# A nanobody interface on a Bacteroidota acyl-CoA-binding protein

This site on an acyl-CoA-binding protein from Bacteroidota asks a binder to cover exposed hydrophobic side chains while accommodating the charges among them. Phenylalanines, leucines and a valine, spread over helices and loops, lie beside lysines and acidic residues. Shielding the nonpolar groups from water is generally favorable, but burying a charge without a partner is costly.

Target sequence: MELQELFEQAVAGTKTLTEKPDNETLLKLYSLYKQATEGDNAESGPSNPFDFVAKFKHEAWDKLKGTSREEAMEKYIALVNVLKGQ

Starting nanobody sequence: EVQLVESGGRLVRTGGSLRLSCAASGDVDSIFAVGWFRQAPGKEREVVAEIVRERPDTWHADFVKGRFTISRDNAKNTVYLQMNSLKPEDTAVYYCAAQLIESDDGVWFHWGQGTQVTVSS

Here is the predicted structure of the unmutated complex.
């Protein structure tokens, strides 16, 4: 099975989790998904200093700069497997 | 579902102090950040301070810096607003609300019913 297909299965697999992941894990899933699908973060940070959700989403993605799309997919798949208890 | 309940608002004199509480119940682990807001008669609701539930990050509006401090006690699922050096212009209904990771930019949920703070001259 090719990496892209495994990644898509992992994305769908997040919908079968029996417990909601904690906020730090949700940020990690978000950042890996963005890196895998869009590559390095080229966006400006949020304009509102009190929008912490937007700030930390931006920072989490920004920290992955330089990670290849393939590596981000692999890390995403691995994280989902851990969440599913594998 | 998350519920937020404010308490602690009352009448205080100019220069006085007051601590507000925002108690969370229900699915509290879904909360990413809590904000304190206020609305004075005839004015729009404005953000006062914000705290992230599981990180050290806080923010305070310029009009309250040095006077108000947001804090939290995660064991009690409660966020506080310590209000010092109160002025008549601080008179308002104070509300708390939550942001989740899934929130769109600037969208707040689970607003409490508010607690009245009145600062007399």
């Amino acid at each position: 099975m090719e990496l892209q297909e495994l990644f898509e299965q992992a994305v769908a697999g997040t919908k079968t989790l029996t417990e909601k992941p904690d906020n730090e894990t949700l940020l990690k899933l978000y950042s890996l998904y963005k890196q895998a699908t869009e590559g390095d973060n080229a966006e400006s940070g949020p304009s509102n200093p009190f929008d912490f959700v937007a700030k930390f989403k931006h920072e989490a993605w920004d920290k992955l700069k330089g990670t290849s799309r393939e590596e981000a997919m692999e890390k995403y798949i691995a994280l989902v497997n851990v969440l599913k208890g594998q | 579902e998350v519920q937020l309940v404010e308490s602690g608002g009352r009448l205080v004199r100019t220069g006085g102090s007051l601590r507000l509480s925002c108690a969370a119940s229900g699915d509290v682990d879904s909360i990413f950040a809590v904000g304190w807001f206020r609305q004075a008669p005839g004015k729009e609701r404005e953000v006062v301070a914000e705290i992230v539930r599981e990180r050290p990050d806080t923010w305070h509006a310029d009009f309250v810096k040095g006077r108000f401090t947001i804090s939290r006690d995660n064991a009690k699922n409660t966020v506080y607003l310590q209000m010092n050096s109160l002025k008549p212009e601080d008179t308002a209904v104070y509300y708390c609300a939550a942001q989740l990771i899934e929130s769109d930019d600037g969208v707040w949920f689970h607003w409490g019913q508010g607690t009245q703070v009145t600062v007399s001259s």

All structures and binding outcomes here are computed, and none has been measured. Numbering runs sequentially along each chain rather than by an antibody scheme. Each round ranks a variant against the reference, the best design so far, and its replacements carry forward only if it ranks higher. Replacements are always in the binder.

## The aromatic patch and its rim

Round 1. After V52→W/G106→N, the predicted affinity for the target is much lower. In the reference, binder V52 in CDR2 rests against target F52, and binder G106 in CDR3 makes a backbone hydrogen bond to target D51. The variant cannot be placed reliably, so its contacts are unknown. Tryptophan may crowd a space that fits valine, but the effects of the two replacements are not separated.

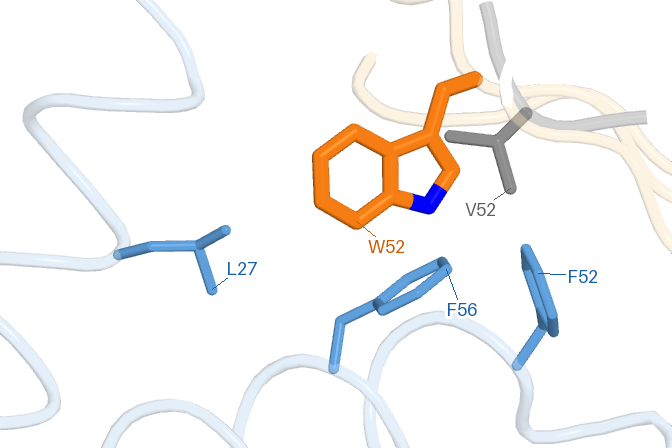
Binder V52→W beside target L27, F52 and F56, with the old side chain gray, the new one orange and target residues blue. Dashes in these pictures mark polar contacts in a single prediction; a bond that most other predictions lack is treated as absent in the text.

Round 2. R55→G/F109→P is a probable impairment of modelled binding. Binder R55 in CDR2 forms a salt bridge with target E24 and lies against target F56, while binder F109 in CDR3 has no lasting contact. The variant's binding geometry is uncertain. Glycine can supply neither of arginine's interactions, a plausible cost, though the proline may also contribute.

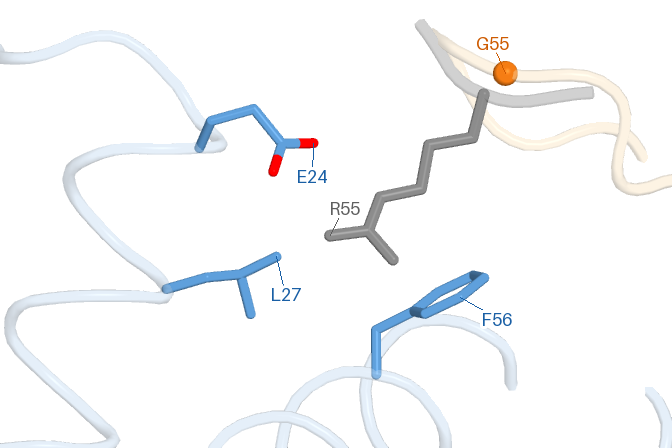
Binder R55→G, overlaid on the reference pose, with target E24, L27 and F56.

Round 3. The predicted affinity conferred by F32→Y trails that of the reference. Binder F32 in CDR1 nestles among target N23, F52, V53 and F56. No dependable pose emerges for tyrosine, whose added hydroxyl may lack room or a hydrogen-bond partner in this largely nonpolar setting.

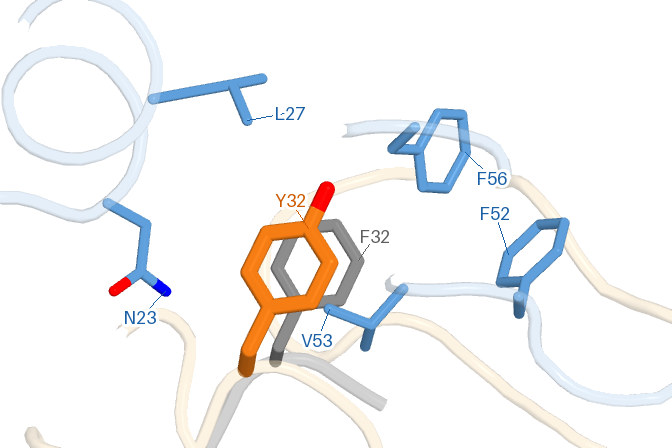
Binder F32→Y among target N23, L27, F52, V53 and F56.

Round 4. If F32→L were made, binding would be expected to stay about the same. Leucine keeps the contacts with target V53 and F56 but gives up those with N23 and F52, while binder V52 gains contact with target F56. A smaller hydrophobic side chain seems adequate, perhaps because its neighbor compensates. The reference retains F32.

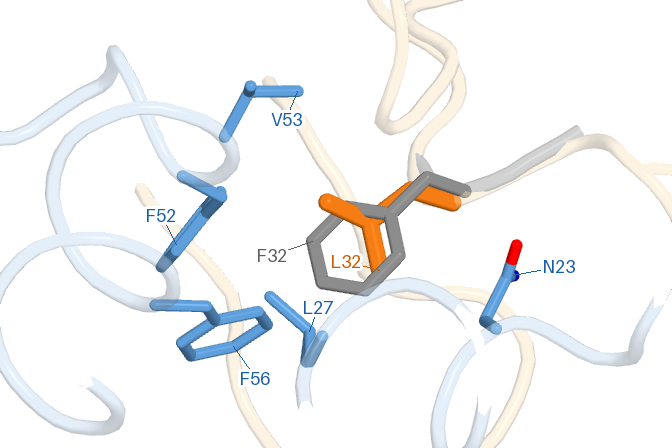
Binder F32→L among target N23, L27, F52, V53 and F56.

Round 5. F32→S/D57→L is expected to weaken binding greatly. Serine removes the ring that binder F32 sets into the hydrophobic patch. Binder D57 in CDR2 touches target F52 and F56 and pairs with target K55, a salt bridge that leucine cannot form. The variant has no trustworthy pose. Lost nonpolar coverage at position 32 would fit the previous rounds, but either replacement could contribute.

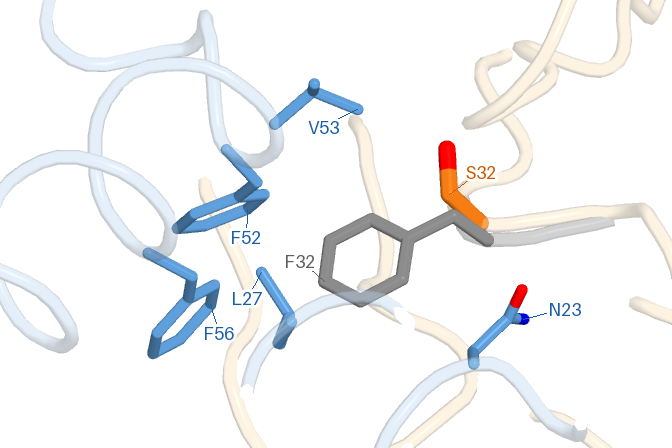
Binder F32→S, overlaid on the reference pose, with target N23, L27, F52, V53 and F56.

## The helical face and its charges

Round 6. The computed binding call for I31→Y/E102→W is a loss. Binder I31 in CDR1 makes a backbone hydrogen bond to target N23, and binder E102 in CDR3 forms a salt bridge with target K20. The new contacts are unresolved. Tryptophan cannot keep the charge pair, and either bulky ring might disturb its loop.

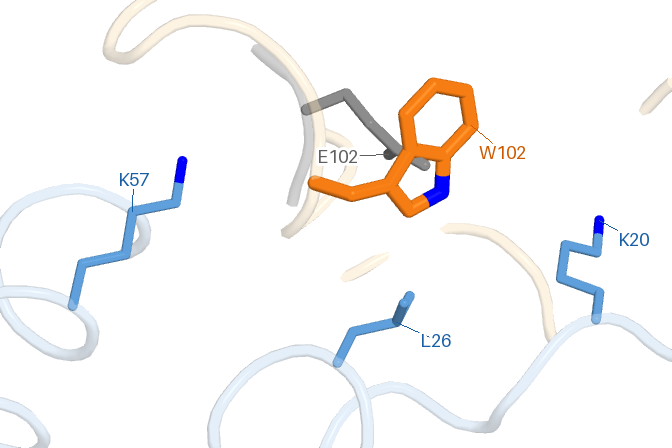
Binder E102→W near target K20, L26 and K57.

Round 7. After D57→L/I101→H, the predicted affinity is much lower. Binder I101 in CDR3 fits against target N23, L26 and L27 and makes a backbone hydrogen bond to target K57. Histidine is flatter and more polar, so it may suit those leucines poorly. The variant also gives up the charge that pairs with target K55, and it has no settled pose to help assign the loss.

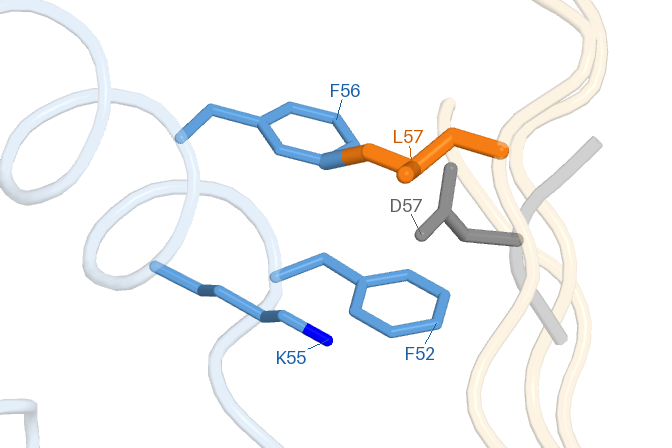
Binder D57→L beside target F52, K55 and F56.

Round 8. D57→M is a probable wash for modelled binding. Methionine keeps contact with target F52 and F56 while losing the salt bridge to target K55. That bridge therefore seems dispensable, at least when a flexible nonpolar side chain covers the rings. The reference keeps D57.

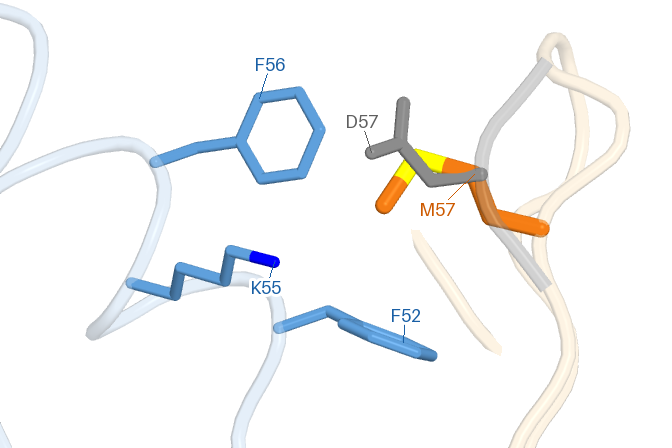
Binder D57→M beside target F52, K55 and F56.

Round 9. The computed affinity conferred by R55→N falls below that of the reference. Asparagine is neutral and short, so it probably cannot replace arginine's pairing with target E24 or its reach across target F56. The variant's placement is uncertain, but this single replacement supports a role for binder R55 itself.

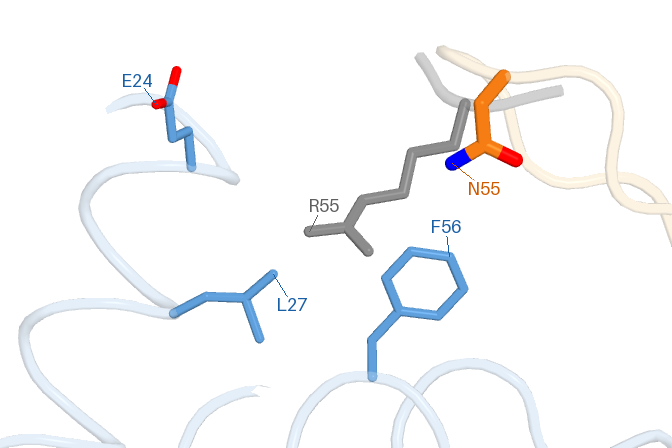
Binder R55→N near target E24, L27 and F56.

Round 10. If L100→F/I101→S were made, binding is predicted to be compromised. Binder L100 in CDR3 only grazes target V53, whereas binder I101 covers target L26 and L27. No reliable complex is obtained. Serine may leave those leucines exposed, although the added bulk at position 100 could also matter.

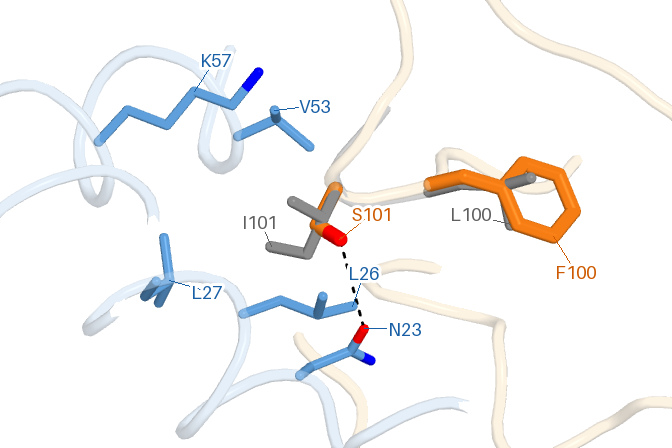
Binder L100→F/I101→S with target N23, L26, L27, V53 and K57.

Round 11. D57→Y/I101→Y is expected to weaken binding sharply. Large rings replace the binder aspartate beside target F52, K55 and F56 and the binder isoleucine beside target L26 and L27. Crowding at either site is a reasonable guess, but the modelled arrangement is too uncertain to show it.

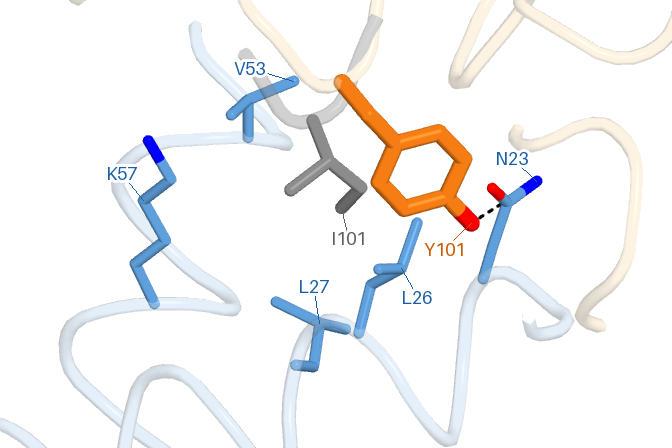
Binder I101→Y with target N23, L26, L27, V53 and K57.

## Contacts along CDR2 and CDR3

Round 12. The computed binding call for E54→Q/L100→E is a gain. Binder position 100 trades a glancing contact with target V53 for a salt bridge to target K20. In CDR2, binder E54 has no persistent contact, and Q54 just brushes target N23. The new charge pair is an appealing explanation, but neither replacement is tested alone. Both enter the reference.

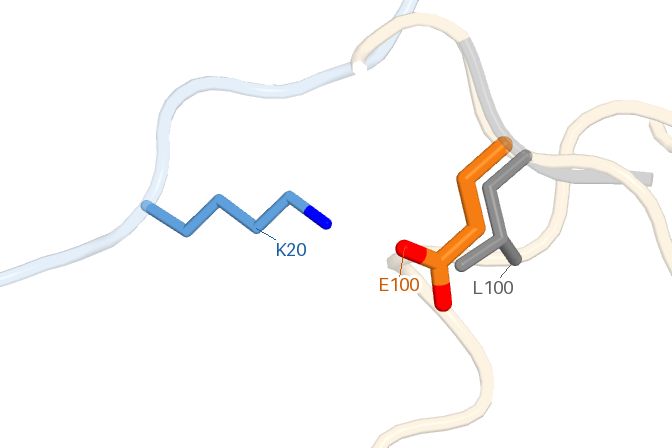
Binder L100→E beside target K20.

Round 13. After R53→H, the predicted affinity is lower. Binder R53 in CDR2 makes only marginal contact with target N23, and histidine makes none that lasts. So small a change in contacts does not explain the loss.

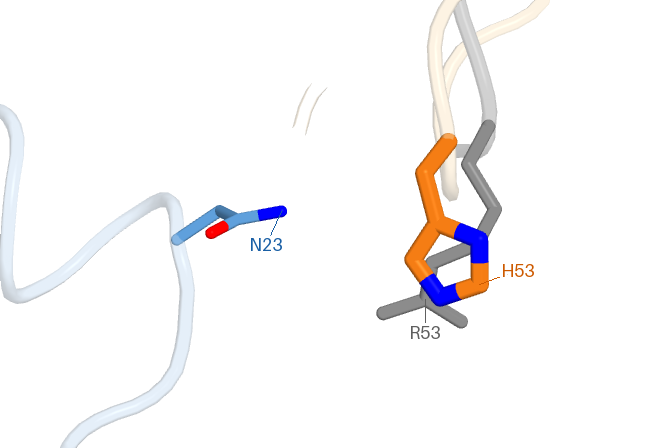
Binder R53→H near target N23.

Round 14. R55→K/Q99→F is a probable large impairment of modelled binding. Lysine keeps the charge of binder R55 but lacks its broad guanidinium group, which may matter beside target E24 and F56. Phenylalanine puts a rigid ring where binder Q99 in CDR3 meets target V53. With two changes and no credible pose, the cause stays open.

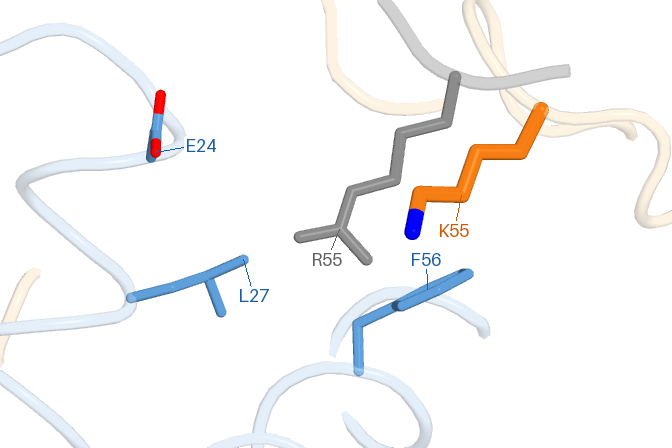
Binder R55→K near target E24, L27 and F56.

Round 15. The predicted affinity conferred by W59→I/G106→N roughly equals that of the reference. At binder position 59 in CDR2, isoleucine touches target P49, F50 and F52 as tryptophan does. Binder N106 loses glycine's backbone hydrogen bond to target D51. Tolerance of asparagine here casts suspicion on V52→W in round 1, though the backgrounds differ. Neither replacement is kept.

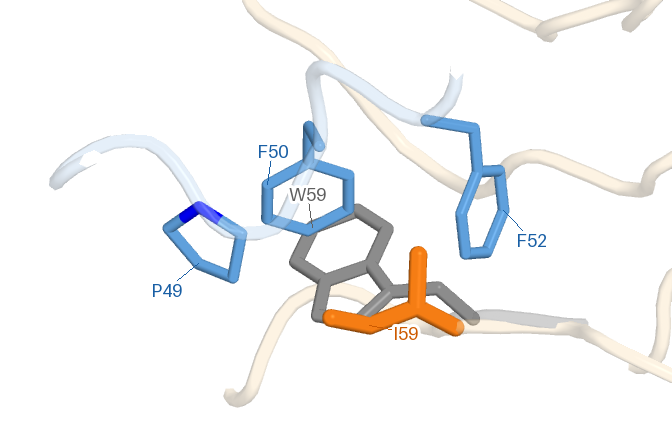
Binder W59→I against target P49, F50 and F52.

Round 16. If R55→E/I101→Q were made, binding would be expected to suffer severely. Glutamate puts a negative charge where binder R55 pairs with target E24, and glutamine offers a polar amide to target L26 and L27. Repulsion and poorer hydrophobic contact are both plausible, although no clear binding mode is available to confirm either.

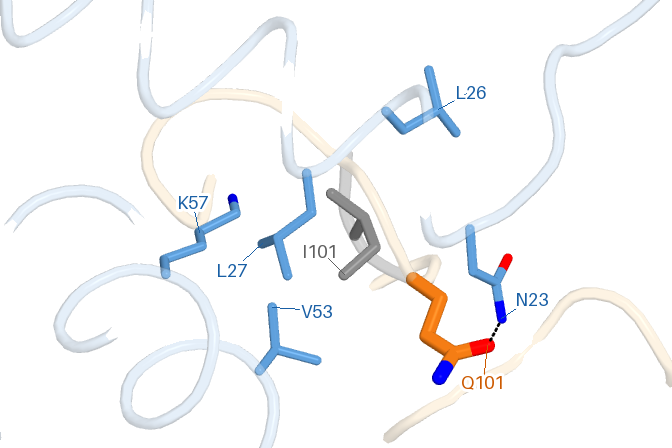
Binder I101→Q with target N23, L26, L27, V53 and K57.

## The target segment from P49 to K57

Round 17. E50→T is expected to improve binding greatly. Binder E50 in CDR2 holds a charged side chain against target F52. Threonine keeps that contact, adds one with target F50 and hydrogen-bonds to that residue's backbone. Elsewhere, binder Q99 gains a hydrogen bond to target D51, while binder E100 loses its salt bridge to target K20. A small, neutral hydrogen-bonding group probably costs less to bury here than a carboxylate, especially near the acidic target D51. T50 joins the reference.

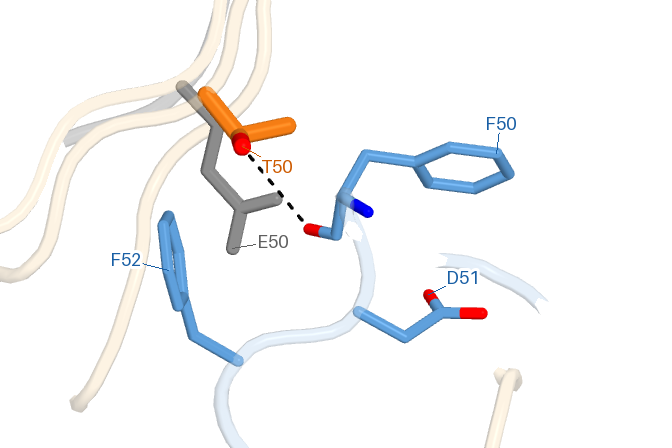
Binder E50→T beside target F50, D51 and F52.

Round 18. The computed binding call for S103→Y/F109→P is a gain. Binder S103 in CDR3 scarcely reaches target K57, whereas Y103 makes a backbone hydrogen bond to it. Binder position 109 has no stable target contact before or after. Binder D27 and E100 gain salt bridges to target K20, and binder I101 adds contact with target V53. These scattered changes suggest that the loops settle differently, with neither replacement credited alone. Both carry forward.

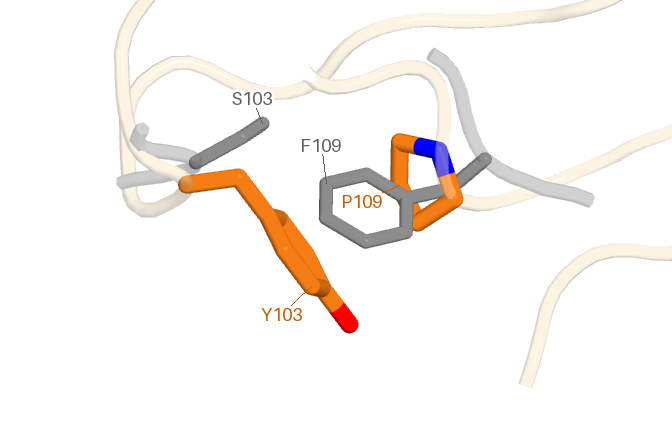
Binder S103→Y/F109→P, with no target residue close enough to be drawn.

Round 19. After W59→Y, the predicted affinity is about the same. Tyrosine covers target P49, F50 and F52 as tryptophan does. Binder D57 recovers a salt bridge to target K55 that the current reference lacks, without an evident benefit, which agrees with round 8. The reference keeps W59.

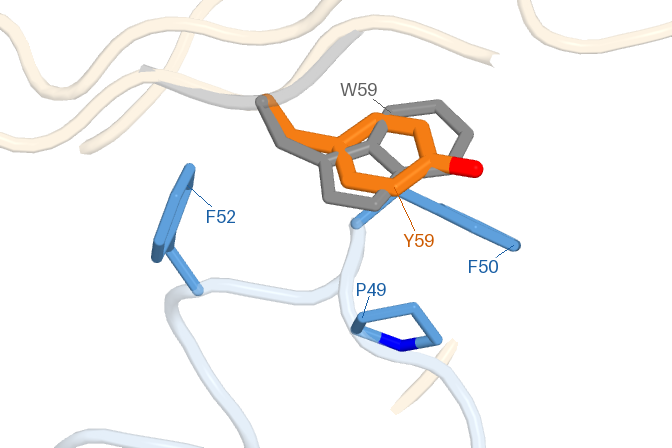
Binder W59→Y against target P49, F50 and F52.

## The interface as a whole

The best design is the round 18 variant, carrying E50→T/E54→Q/L100→E/S103→Y/F109→P. Its predicted binding ranks far above that of the start, and its interface is modelled with confidence.

Final nanobody sequence: EVQLVESGGRLVRTGGSLRLSCAASGDVDSIFAVGWFRQAPGKEREVVATIVRQRPDTWHADFVKGRFTISRDNAKNTVYLQMNSLKPEDTAVYYCAAQEIEYDDGVWPHWGQGTQVTVSS

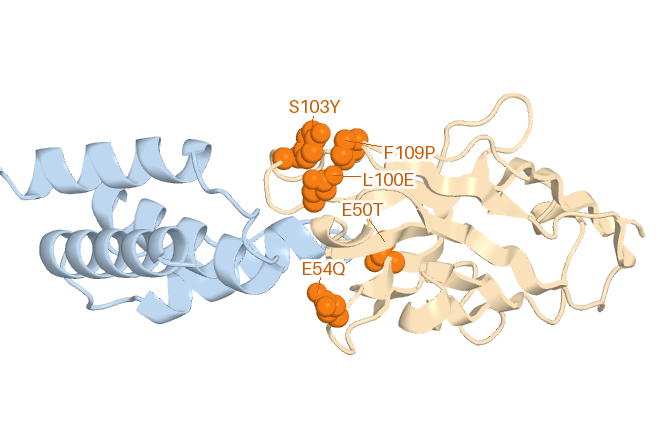
The final complex, with the target pale blue, the binder pale orange and the side chains that differ from the start as orange spheres.

The predictions favor nonpolar coverage of the target's hydrophobic residues. Binder position 32 takes phenylalanine or leucine against target V53 and F56. Binder position 59 covers target P49, F50 and F52 with tryptophan or tyrosine, or with isoleucine in a paired replacement. Binder V52 and I101 are best left as they are, since every variant that changes them ranks lower, though always alongside a second replacement. The clearest single preference is for threonine over glutamate at binder position 50, where it reaches the backbone of target F50.

Around this core, the predictions favor arginine at binder position 55, facing target E24 and F56, and acidic binder residues at 27, 100 and 102 around target K20. The best design also makes hydrogen bonds from CDR3 to target D51 and K57, while a salt bridge to target K55 appears optional. Binder R53 is preferred to histidine for reasons the contacts do not show. The changes to avoid in the binder, on these predictions, are a carboxylate at 50, a hydroxyl-bearing side chain at 32, loss of arginine at 55 and, less certainly, bulky rings at 52 and 99 or polar side chains at 101.